Substitutions in a nanobody directed at a DUF192 domain protein

The starting design was a nanobody of 116 residues, set against a DUF192 domain-containing protein from Idiomarina tyrosinivorans with both its loops and its framework in contact. Every structure and binding outcome described here was predicted by computation rather than measured.

Target sequence: MQGAQTLWPRATLMKQFSQRLIGLIGRQHLHADEAYWFPYCRAIHTFGMQQPLDLIAVDKGMQIVAVERFVLPNRSCRFRGAYGVIETLAGCYWPLEHWIGRVLTIEQGGSDESNSCRIDLCER

Starting nanobody: QVQLQESGGGLVQPGGSLRLSCAASGDIFSIDTIGWYRQSPGKQRELVATIDTDGNTAHVYSVKGRFTISRENAKNAWYLQMNSLKPEDTGVYYCHAYTRNKEHSWGQGTQVTVSS

Computed backbone of the complex, before any changes:
């Protein structure tokens, strides 16, 4: 199933182990259309963050399994059973809590941007 | 169910100040987080600031140092103090409650216009 609705058009794949440990420390200017995709990740921290985050945990099938909103700086969160976590600016427009069980897809971006992707919601 | 009512919007010159108020009624003990959002013409509603039940606050980058969210402990009311206003701050400002049951409640919005 190909997603018809783009949720985050400016996403970044965080694939290296150091990126998964460090997260977005020090990043000061997140935009609402951005997200950071961390595969192989069940726990995150927000130490060193400048803005609050919404966190979306997914399983191996890329189904949404948990949503945590308004995660403040200097916190940590663990998502039991998660395959990975998406981080985005807090107050995400999408009604994510109603979409638990829905499937996301990751679409690779153009060749000019390293690790660029977009995150789509699969149609049912 | 939580009901929210905003007030305090208006027209102000660049560099001016406004204080928005949000009053809550109904199941107010279910509130986990109060937020202020704004919507500029042609854009999606975006977060401005949040405050939790312990008084911990967070502000988005574009308003840090200029806007302050706060809570009135003796009343079920929250405020957004907006200083050093800029034309790009123009929009409809909404109060928002996020409950422990992960439900969202919105006020009707109050217009803020920053123009000379």
């Amino acid at each position: 199933m190909q997603g018809a609705q783009t949720l985050w058009p400016r996403a970044t794949l965080m694939k290296q182990f150091s990126q998964r440990l460090i997260g977005l420390i020090g990043r000061q200017h997140l935009h609402a259309d951005e997200a950071y995709w961390f595969p192989y990740c069940r726990a995150i921290h927000t130490f060193g963050m400048q803005q609050p985050l919404d966190l979306i945990a997914v399983d191996k099938g890329m189904q949404i399994v948990a949503v945590e909103r308004f995660v403040l700086p200097n916190r940590s969160c663990r998502f039991r059973g998660a395959y990975g976590v998406i981080e985005t600016l807090a107050g995400c427009y999408w009604p994510l809590e109603h979409w638990i069980g829905r499937v996301l897809t990751i679409e690779q971006g153009g060749s000019d941007e390293s690790n660029s992707c977009r995150i789509d919601l699969c149609e049912r | 169910q939580v009901q929210l009512q905003e007030s305090g919007g208006g027209l102000v010159q660049p560099g001016g100040s406004l204080r928005l108020s949000c009053a809550a009624s109904g199941d107010i003990f279910s509130i986990d987080t109060i937020g202020w959002y704004r919507q500029s013409p042609g854009k999606q509603r975006e977060l401005v600031a949040t405050i939790d039940t312990d008084g911990n606050t967070a502000h988005v980058y574009s308003v840090k140092g200029r806007f302050t969210i706060s809570r009135e402990n003796a009343k079920n009311a929250w405020y957004l103090q907006m200083n050093s206003l800029k034309p790009e701050d123009t929009g409809v400002y909404y109060c928002h409650a996020y409950t422990r049951n992960k439900e969202h409640s919105w006020g009707q919005g109050t217009q803020v216009t920053v123009s000379s």

Residues are numbered sequentially along each chain, without an antibody numbering scheme. The binder gathered around Phe70, on a strand of the target, touching it with Thr33 of CDR1, Thr50 of CDR2, His96 and Tyr98 of CDR3, and framework Tyr37. Tyr98 also lay against target Arg69 and, like binder His104, hydrogen-bonded to Glu97 on a target helix. CDR2 reached the target's loop residues Pro52 and Leu72, while the framework met His29, Ala90 and Gly91. Each candidate was made from, and compared with, the best design so far, called the working design.

Carrying Thr57Ser + Tyr98Arg, the first candidate was predicted to be a far weaker binder than the starting design. Thr57, in CDR2, had only grazed target Leu72, whereas Tyr98 had engaged Arg69, Phe70 and Glu97. The candidate could not be placed reliably on the target, so its new contacts were unknown. Losing the aromatic ring seemed the likelier cause, but the two substitutions were not separated.

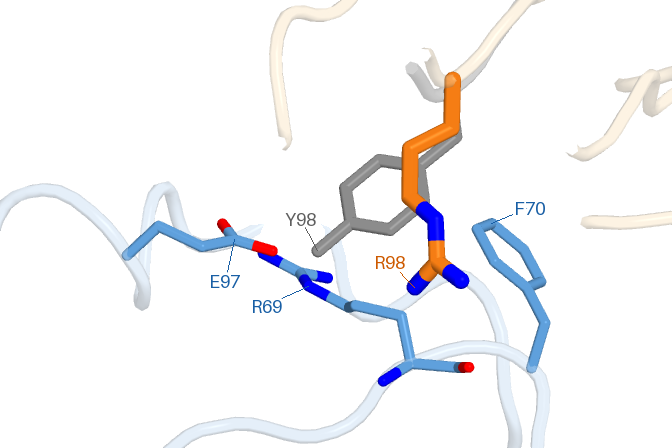
Tyr98Arg, laid onto the earlier pose beside target Arg69, Phe70 and Glu97, with the old side chain gray, the new one orange and target residues blue. Throughout, dashed lines are the polar contacts of just the one model drawn; a bond that most other predictions lack is treated as absent in the text.

When Tyr98Trp was modeled alone, the complex was greatly destabilized, and again no dependable pose emerged. Tryptophan is aromatic, but it is bulkier than tyrosine and holds its hydrogen-bond donor elsewhere. An aromatic ring was evidently not enough, and the site beside target Arg69 and Phe70 probably demanded a particular shape.

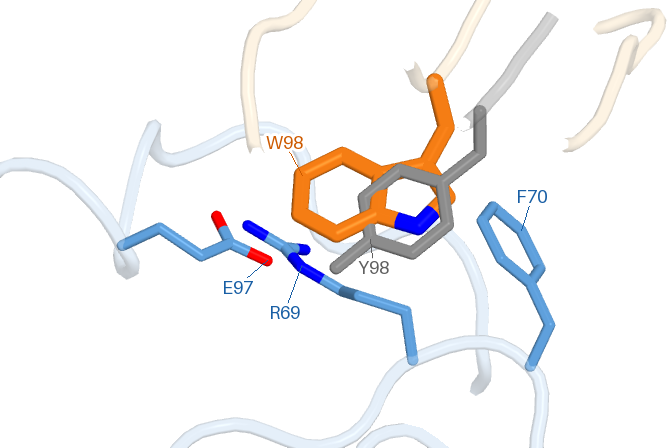
Tyr98Trp beside target Arg69, Phe70 and Glu97.

Tyr98Lys was judged a large loss for predicted binding, with no trustworthy placement. Lysine might in principle pair with target Glu97, but it would bring a positive charge near Arg69 and offer Phe70 a flexible chain instead of a flat face.

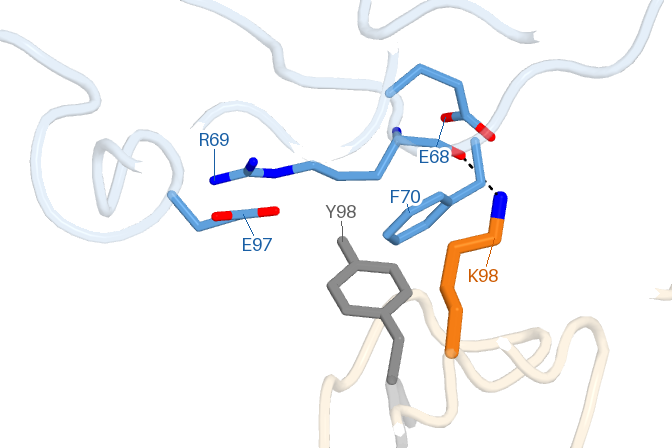
Tyr98Lys among target Glu68, Arg69, Phe70 and Glu97.

For Ala58Ile + Tyr98Asp, the computed verdict was strongly destabilizing, and the binder's position was uncertain. Ala58, in CDR2, had rested on target Pro52, where isoleucine would need more room. Aspartate at 98 would be short and might be repelled by target Glu97. Either substitution could have contributed, and Tyr98 stayed in the working design.

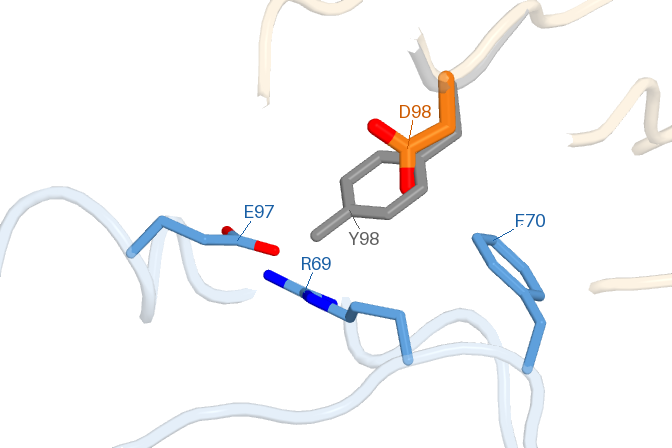
Tyr98Asp, laid onto the earlier pose near target Arg69, Phe70 and Glu97.

The predicted consequence of Ile51Val + Lys102Arg was strengthened binding. Position 51, in CDR2, made no lasting target contact with either side chain. In CDR3, Lys102 had hydrogen-bonded to the backbone of target Val67 and packed against Glu97. Arginine kept both contacts and added a salt bridge to Glu68, while binder Val60 came to rest on target Leu89. Arginine's broad guanidinium group can serve several acceptors at once, which made it the more plausible contributor, although it was not tested alone. Both substitutions entered the working design.

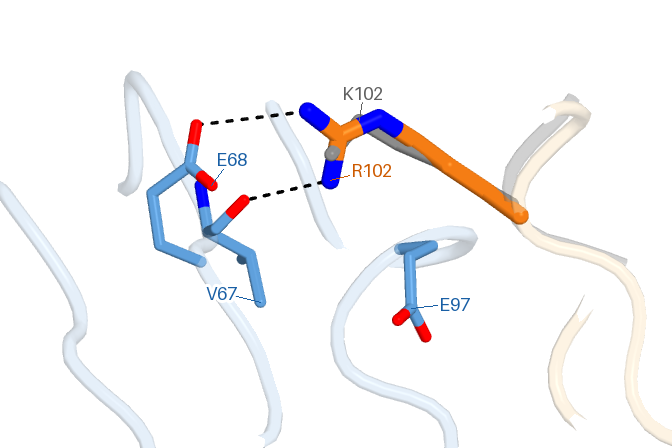
Lys102Arg with target Val67, Glu68 and Glu97.

The candidate Thr33Ser + Ala58Arg + Tyr98Trp showed a steep fall in predicted affinity and had no credible pose. Serine removed a methyl group from a residue touching target Phe70, and arginine put a long, charged chain where alanine had met Pro52. Since Tyr98Trp had been very costly by itself, little could be concluded about its companions.

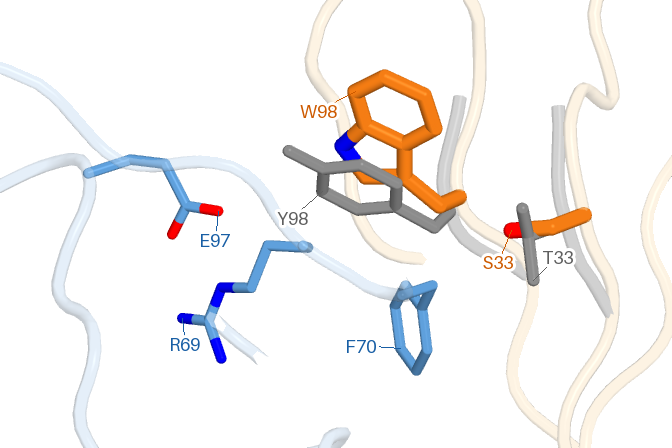
Tyr98Trp and Thr33Ser, laid onto the earlier pose with target Arg69, Phe70 and Glu97.

With Asp32Arg, the nanobody was expected to bind more strongly than the working design. Asp32, in CDR1, had made no persistent contact with the target. Arginine formed a salt bridge with target Glu68 and a hydrogen bond to the backbone of Arg69. Because this was a single substitution, the gain could be assigned to it. The likely explanation was that a long, positive side chain could reach acceptors along the target strand that a short acid could not use. Arg32 was carried forward.

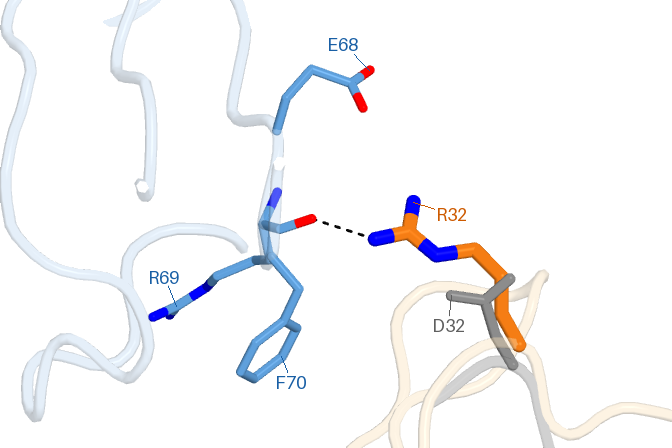
Asp32Arg beside target Glu68, Arg69 and Phe70.

Modeling Asp52Thr + Asn56Asp + Tyr98Arg gave a much less stable complex, with no well-defined placement. In the working design, Asp52 of CDR2 packed against target Leu72 and formed a salt bridge with Arg75, while Asn56 only brushed those two residues. The candidate thus removed an established charge pair along with the tyrosine, and the new acid at 56 evidently could not make up for the losses.

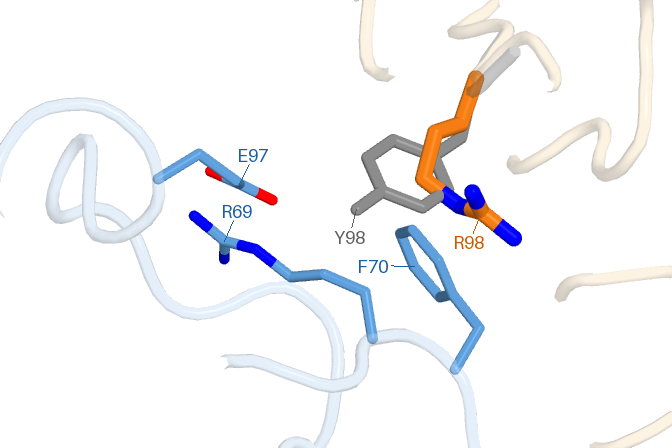
Tyr98Arg, laid onto the earlier pose among target Arg69, Phe70 and Glu97.

Phe29Ser + Thr33Val + Asn56Thr amounted to a gain for predicted binding. Position 29, in CDR1, had no regular target contact before or after. Valine at 33 kept the packing on target Phe70 while exchanging a hydroxyl for a methyl group, a reasonable match to an aromatic neighbor. Threonine at 56 turned a glancing contact into packing on target Leu72 and a hydrogen bond to Arg75, as suits a residue with both a methyl and a hydroxyl.

Nearby, binder Asp54 gained a salt bridge to target Arg75, Thr50 reached Leu72, and Leu47 reached Gly91. Tyr98 lost its hydrogen bond to Glu97, which suggested that its packing mattered more than that bond. No one substitution could be given the credit, and all three joined the working design.

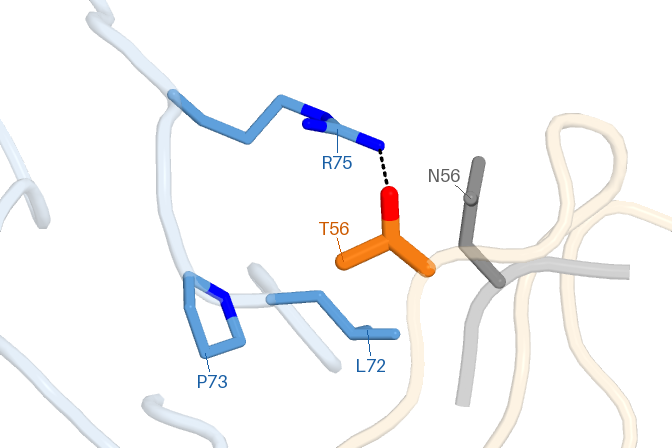
Asn56Thr with target Leu72, Pro73 and Arg75.

Thr50Lys + Tyr98Gly was classed as severely destabilizing in the prediction, and no reliable pose was found. Thr50 had been lying against target Pro52 and Leu72, a nonpolar setting ill suited to a charge. Glycine removed the entire side chain that had covered target Arg69, Phe70 and Glu97. The two effects could not be disentangled.

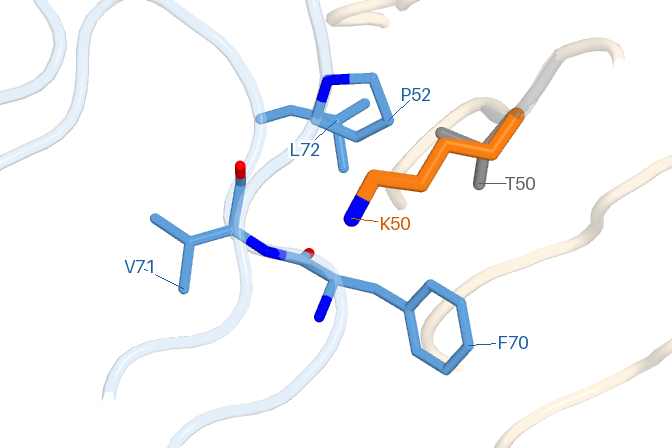
Thr50Lys, laid onto the earlier pose near target Pro52, Phe70, Val71 and Leu72.

Thr50Tyr + Arg102Thr led to weaker predicted binding. Tyrosine at 50 touched target Pro52 and Phe70 but no longer Leu72. Threonine at 102 still packed against Glu97 but lost the hydrogen bond to the Val67 backbone, presumably for lack of reach. The binder shifted, Asp52 left target Leu72, and both Asp52 and Asp54 lost their salt bridges to Arg75. New hydrogen bonds, from binder Tyr37 to the Gly91 backbone and from Tyr98 to Glu97, did not compensate. The large ring may have displaced CDR2, though either substitution could have caused the loss.

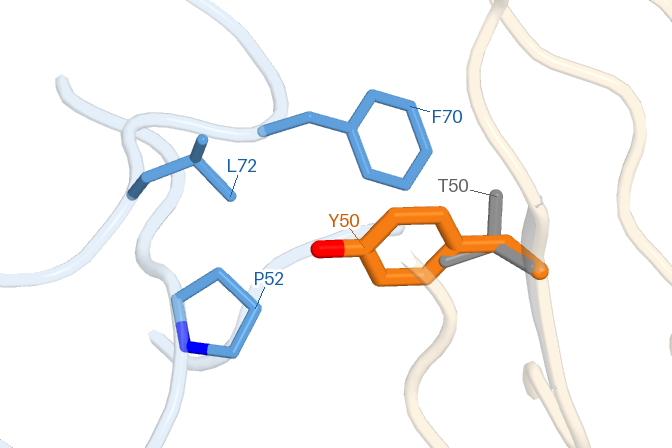
Thr50Tyr with target Pro52, Phe70 and Leu72, the old binder laid onto the new pose.

For Val33Leu + Thr50Ile + Tyr98Arg, predicted affinity dropped sharply. Leu33 still packed against target Phe70, and Ile50 added Phe70 to the contacts with Pro52 and Leu72. Arg98, however, kept only Phe70, giving up Arg69 and Glu97. Binder Arg32 also lost its hydrogen bond to the Arg69 backbone, Ala58 left Gln51, and Arg102 left Glu97. This pose suggested how replacing the tyrosine might loosen the surrounding contacts, although the larger residues at 33 and 50 may have shared the blame.

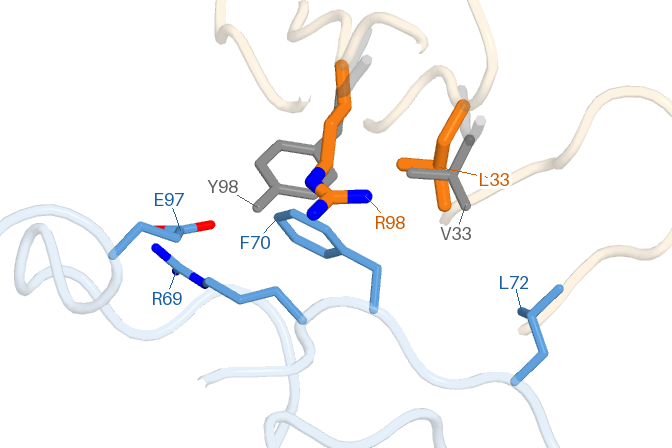
Tyr98Arg and Val33Leu with target Arg69, Phe70, Leu72 and Glu97.

Bearing Arg32Gly + Thr57Ser + Tyr98Ser, the binder was predicted to be far weaker than the working design and could not be positioned with confidence. Arg32 had by now been hydrogen-bonding to the backbones of target Arg69 and Phe70, which a glycine has no side chain to do, and serine at 98 was probably too small to replace the ring. Thr57 had merely skimmed target Leu72 and Pro73, so its substitution was the least likely cause.

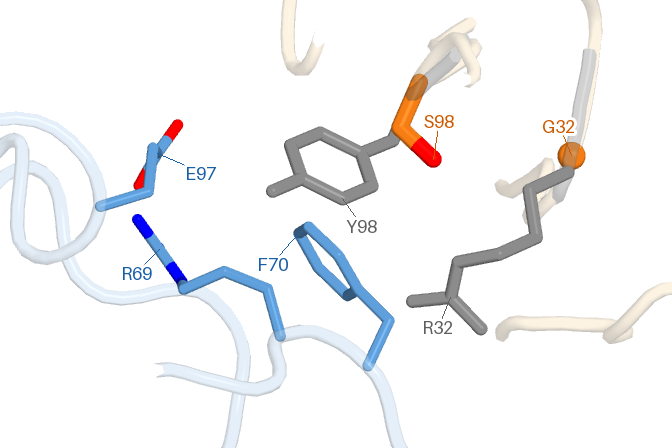
Tyr98Ser and Arg32Gly, laid onto the earlier pose with target Arg69, Phe70 and Glu97.

When Thr56Pro was introduced, the modeled complex was destabilized. Proline made only faint contact with target Leu72 and had no hydroxyl to offer Arg75. Binder Asp52 lost its salt bridge to Arg75, and Thr50 traded Pro52 and Leu72 for Phe70. Tyr37 gained a hydrogen bond to the target's Gly91 backbone and His104 packed against Glu97, but these were insufficient. This single substitution supported a role for Thr56, whether through its own contacts or through a loop shape that proline disturbed.

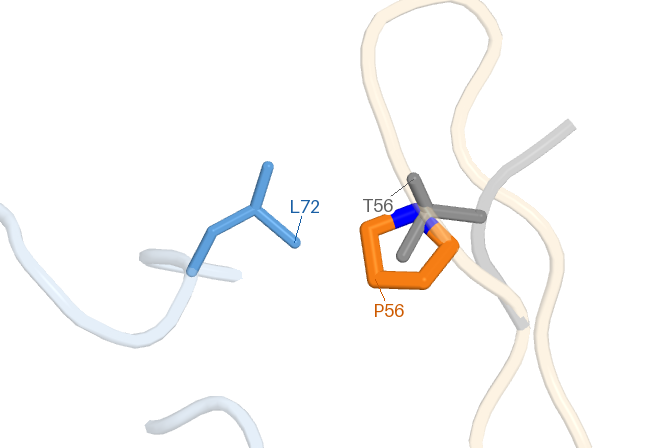
Thr56Pro beside target Leu72, the old binder laid onto the new pose.

Thr50Pro + Asp54Ser + Thr57Leu represented a loss for predicted binding. None of the new residues held a stable target contact, so the packing of position 50 on target Pro52 and Leu72 vanished, as did the salt bridge from position 54 to Arg75. The binder moved, with Leu47 leaving Ala90 and Gly91 and Asp52 leaving Leu72. In the new pose, binder Gln44 met target Trp94, Val51 met Phe70, and Tyr37 bonded to the Gly91 backbone. These contacts were apparently a poor exchange for the original hold of CDR2.

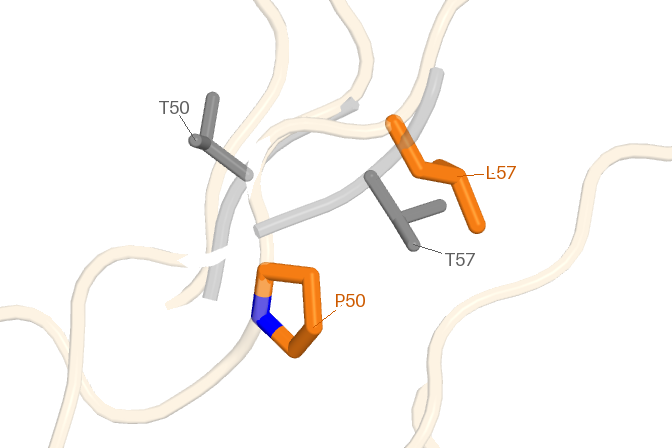
Thr50Pro and Thr57Leu, the old binder laid onto the new pose, with no target residue near enough to be drawn.

The computed verdict on Thr50Arg + Thr57Ile was heavily destabilizing. Arg50 packed against target Pro52 and Phe70 but not Leu72, and Ile57 lost the light touch that threonine had made. Binder Leu47 again left Ala90 and Gly91, and Asp52 left Leu72, while Tyr37 and Tyr98 gained hydrogen bonds to the Gly91 backbone and Glu97, respectively. A long, charged residue was probably hard to accommodate in this nonpolar patch, although the effect of Ile57 was not isolated.

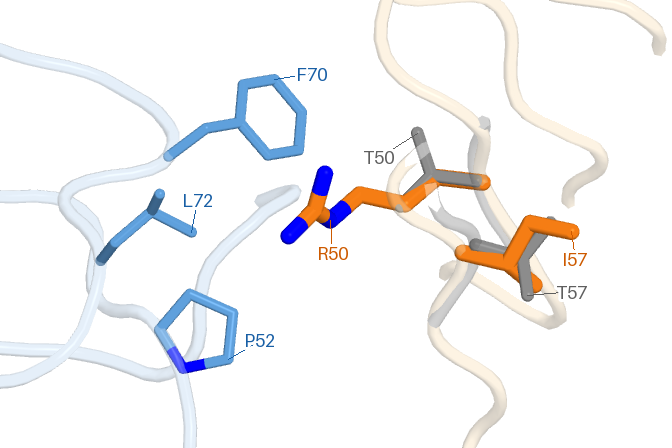
Thr50Arg and Thr57Ile with target Pro52, Phe70 and Leu72, the old binder laid onto the new pose.

The best design overall was therefore the working design carrying Phe29Ser + Asp32Arg + Thr33Val + Ile51Val + Asn56Thr + Lys102Arg. It was predicted to bind far better than the starting nanobody, and its interface was modeled with confidence.

Final nanobody: QVQLQESGGGLVQPGGSLRLSCAASGDISSIRVIGWYRQSPGKQRELVATVDTDGTTAHVYSVKGRFTISRENAKNAWYLQMNSLKPEDTGVYYCHAYTRNREHSWGQGTQVTVSS

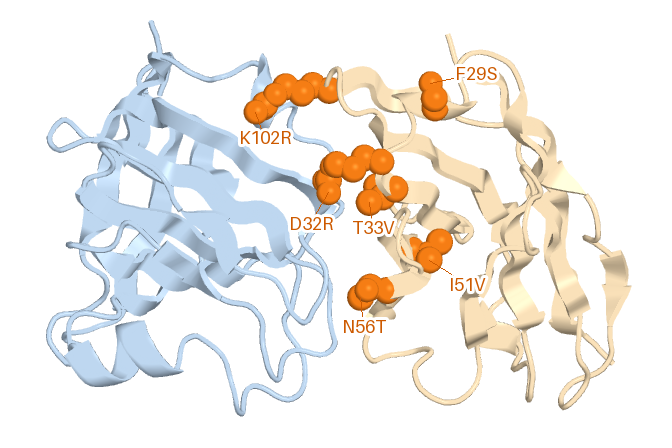
The whole final complex, with the target pale blue, the binder pale orange and the side chains that differ from the start shown as orange spheres.

Against this target, the predictions favored enclosing Phe70 with binder Val33, Leu47, His96 and, above all, Tyr98, whose ring also covered Arg69 and Glu97. Every candidate that replaced this tyrosine fared far worse, although only tryptophan and lysine were tested alone. At positions 32 and 102 the predictions favored long hydrogen-bond donors, with Arg32 bound to the backbones of target Arg69 and Phe70 and Arg102 to that of Val67. These backbone bonds persisted in the final model, whereas the salt bridges to Glu68 did not.

In CDR2, the predictions favored the acids Asp52 and Asp54 opposite target Arg75, a threonine at 56 serving both Leu72 and Arg75, and a compact Thr50 against Pro52 and Leu72. They argued against proline at 56 and, less firmly because other substitutions were always present, against bulky, charged or proline residues at 50 and against removing either acid. Extra hydrogen bonds elsewhere did not rescue predicted binding once CDR2 had loosened its hold on Leu72 and Arg75.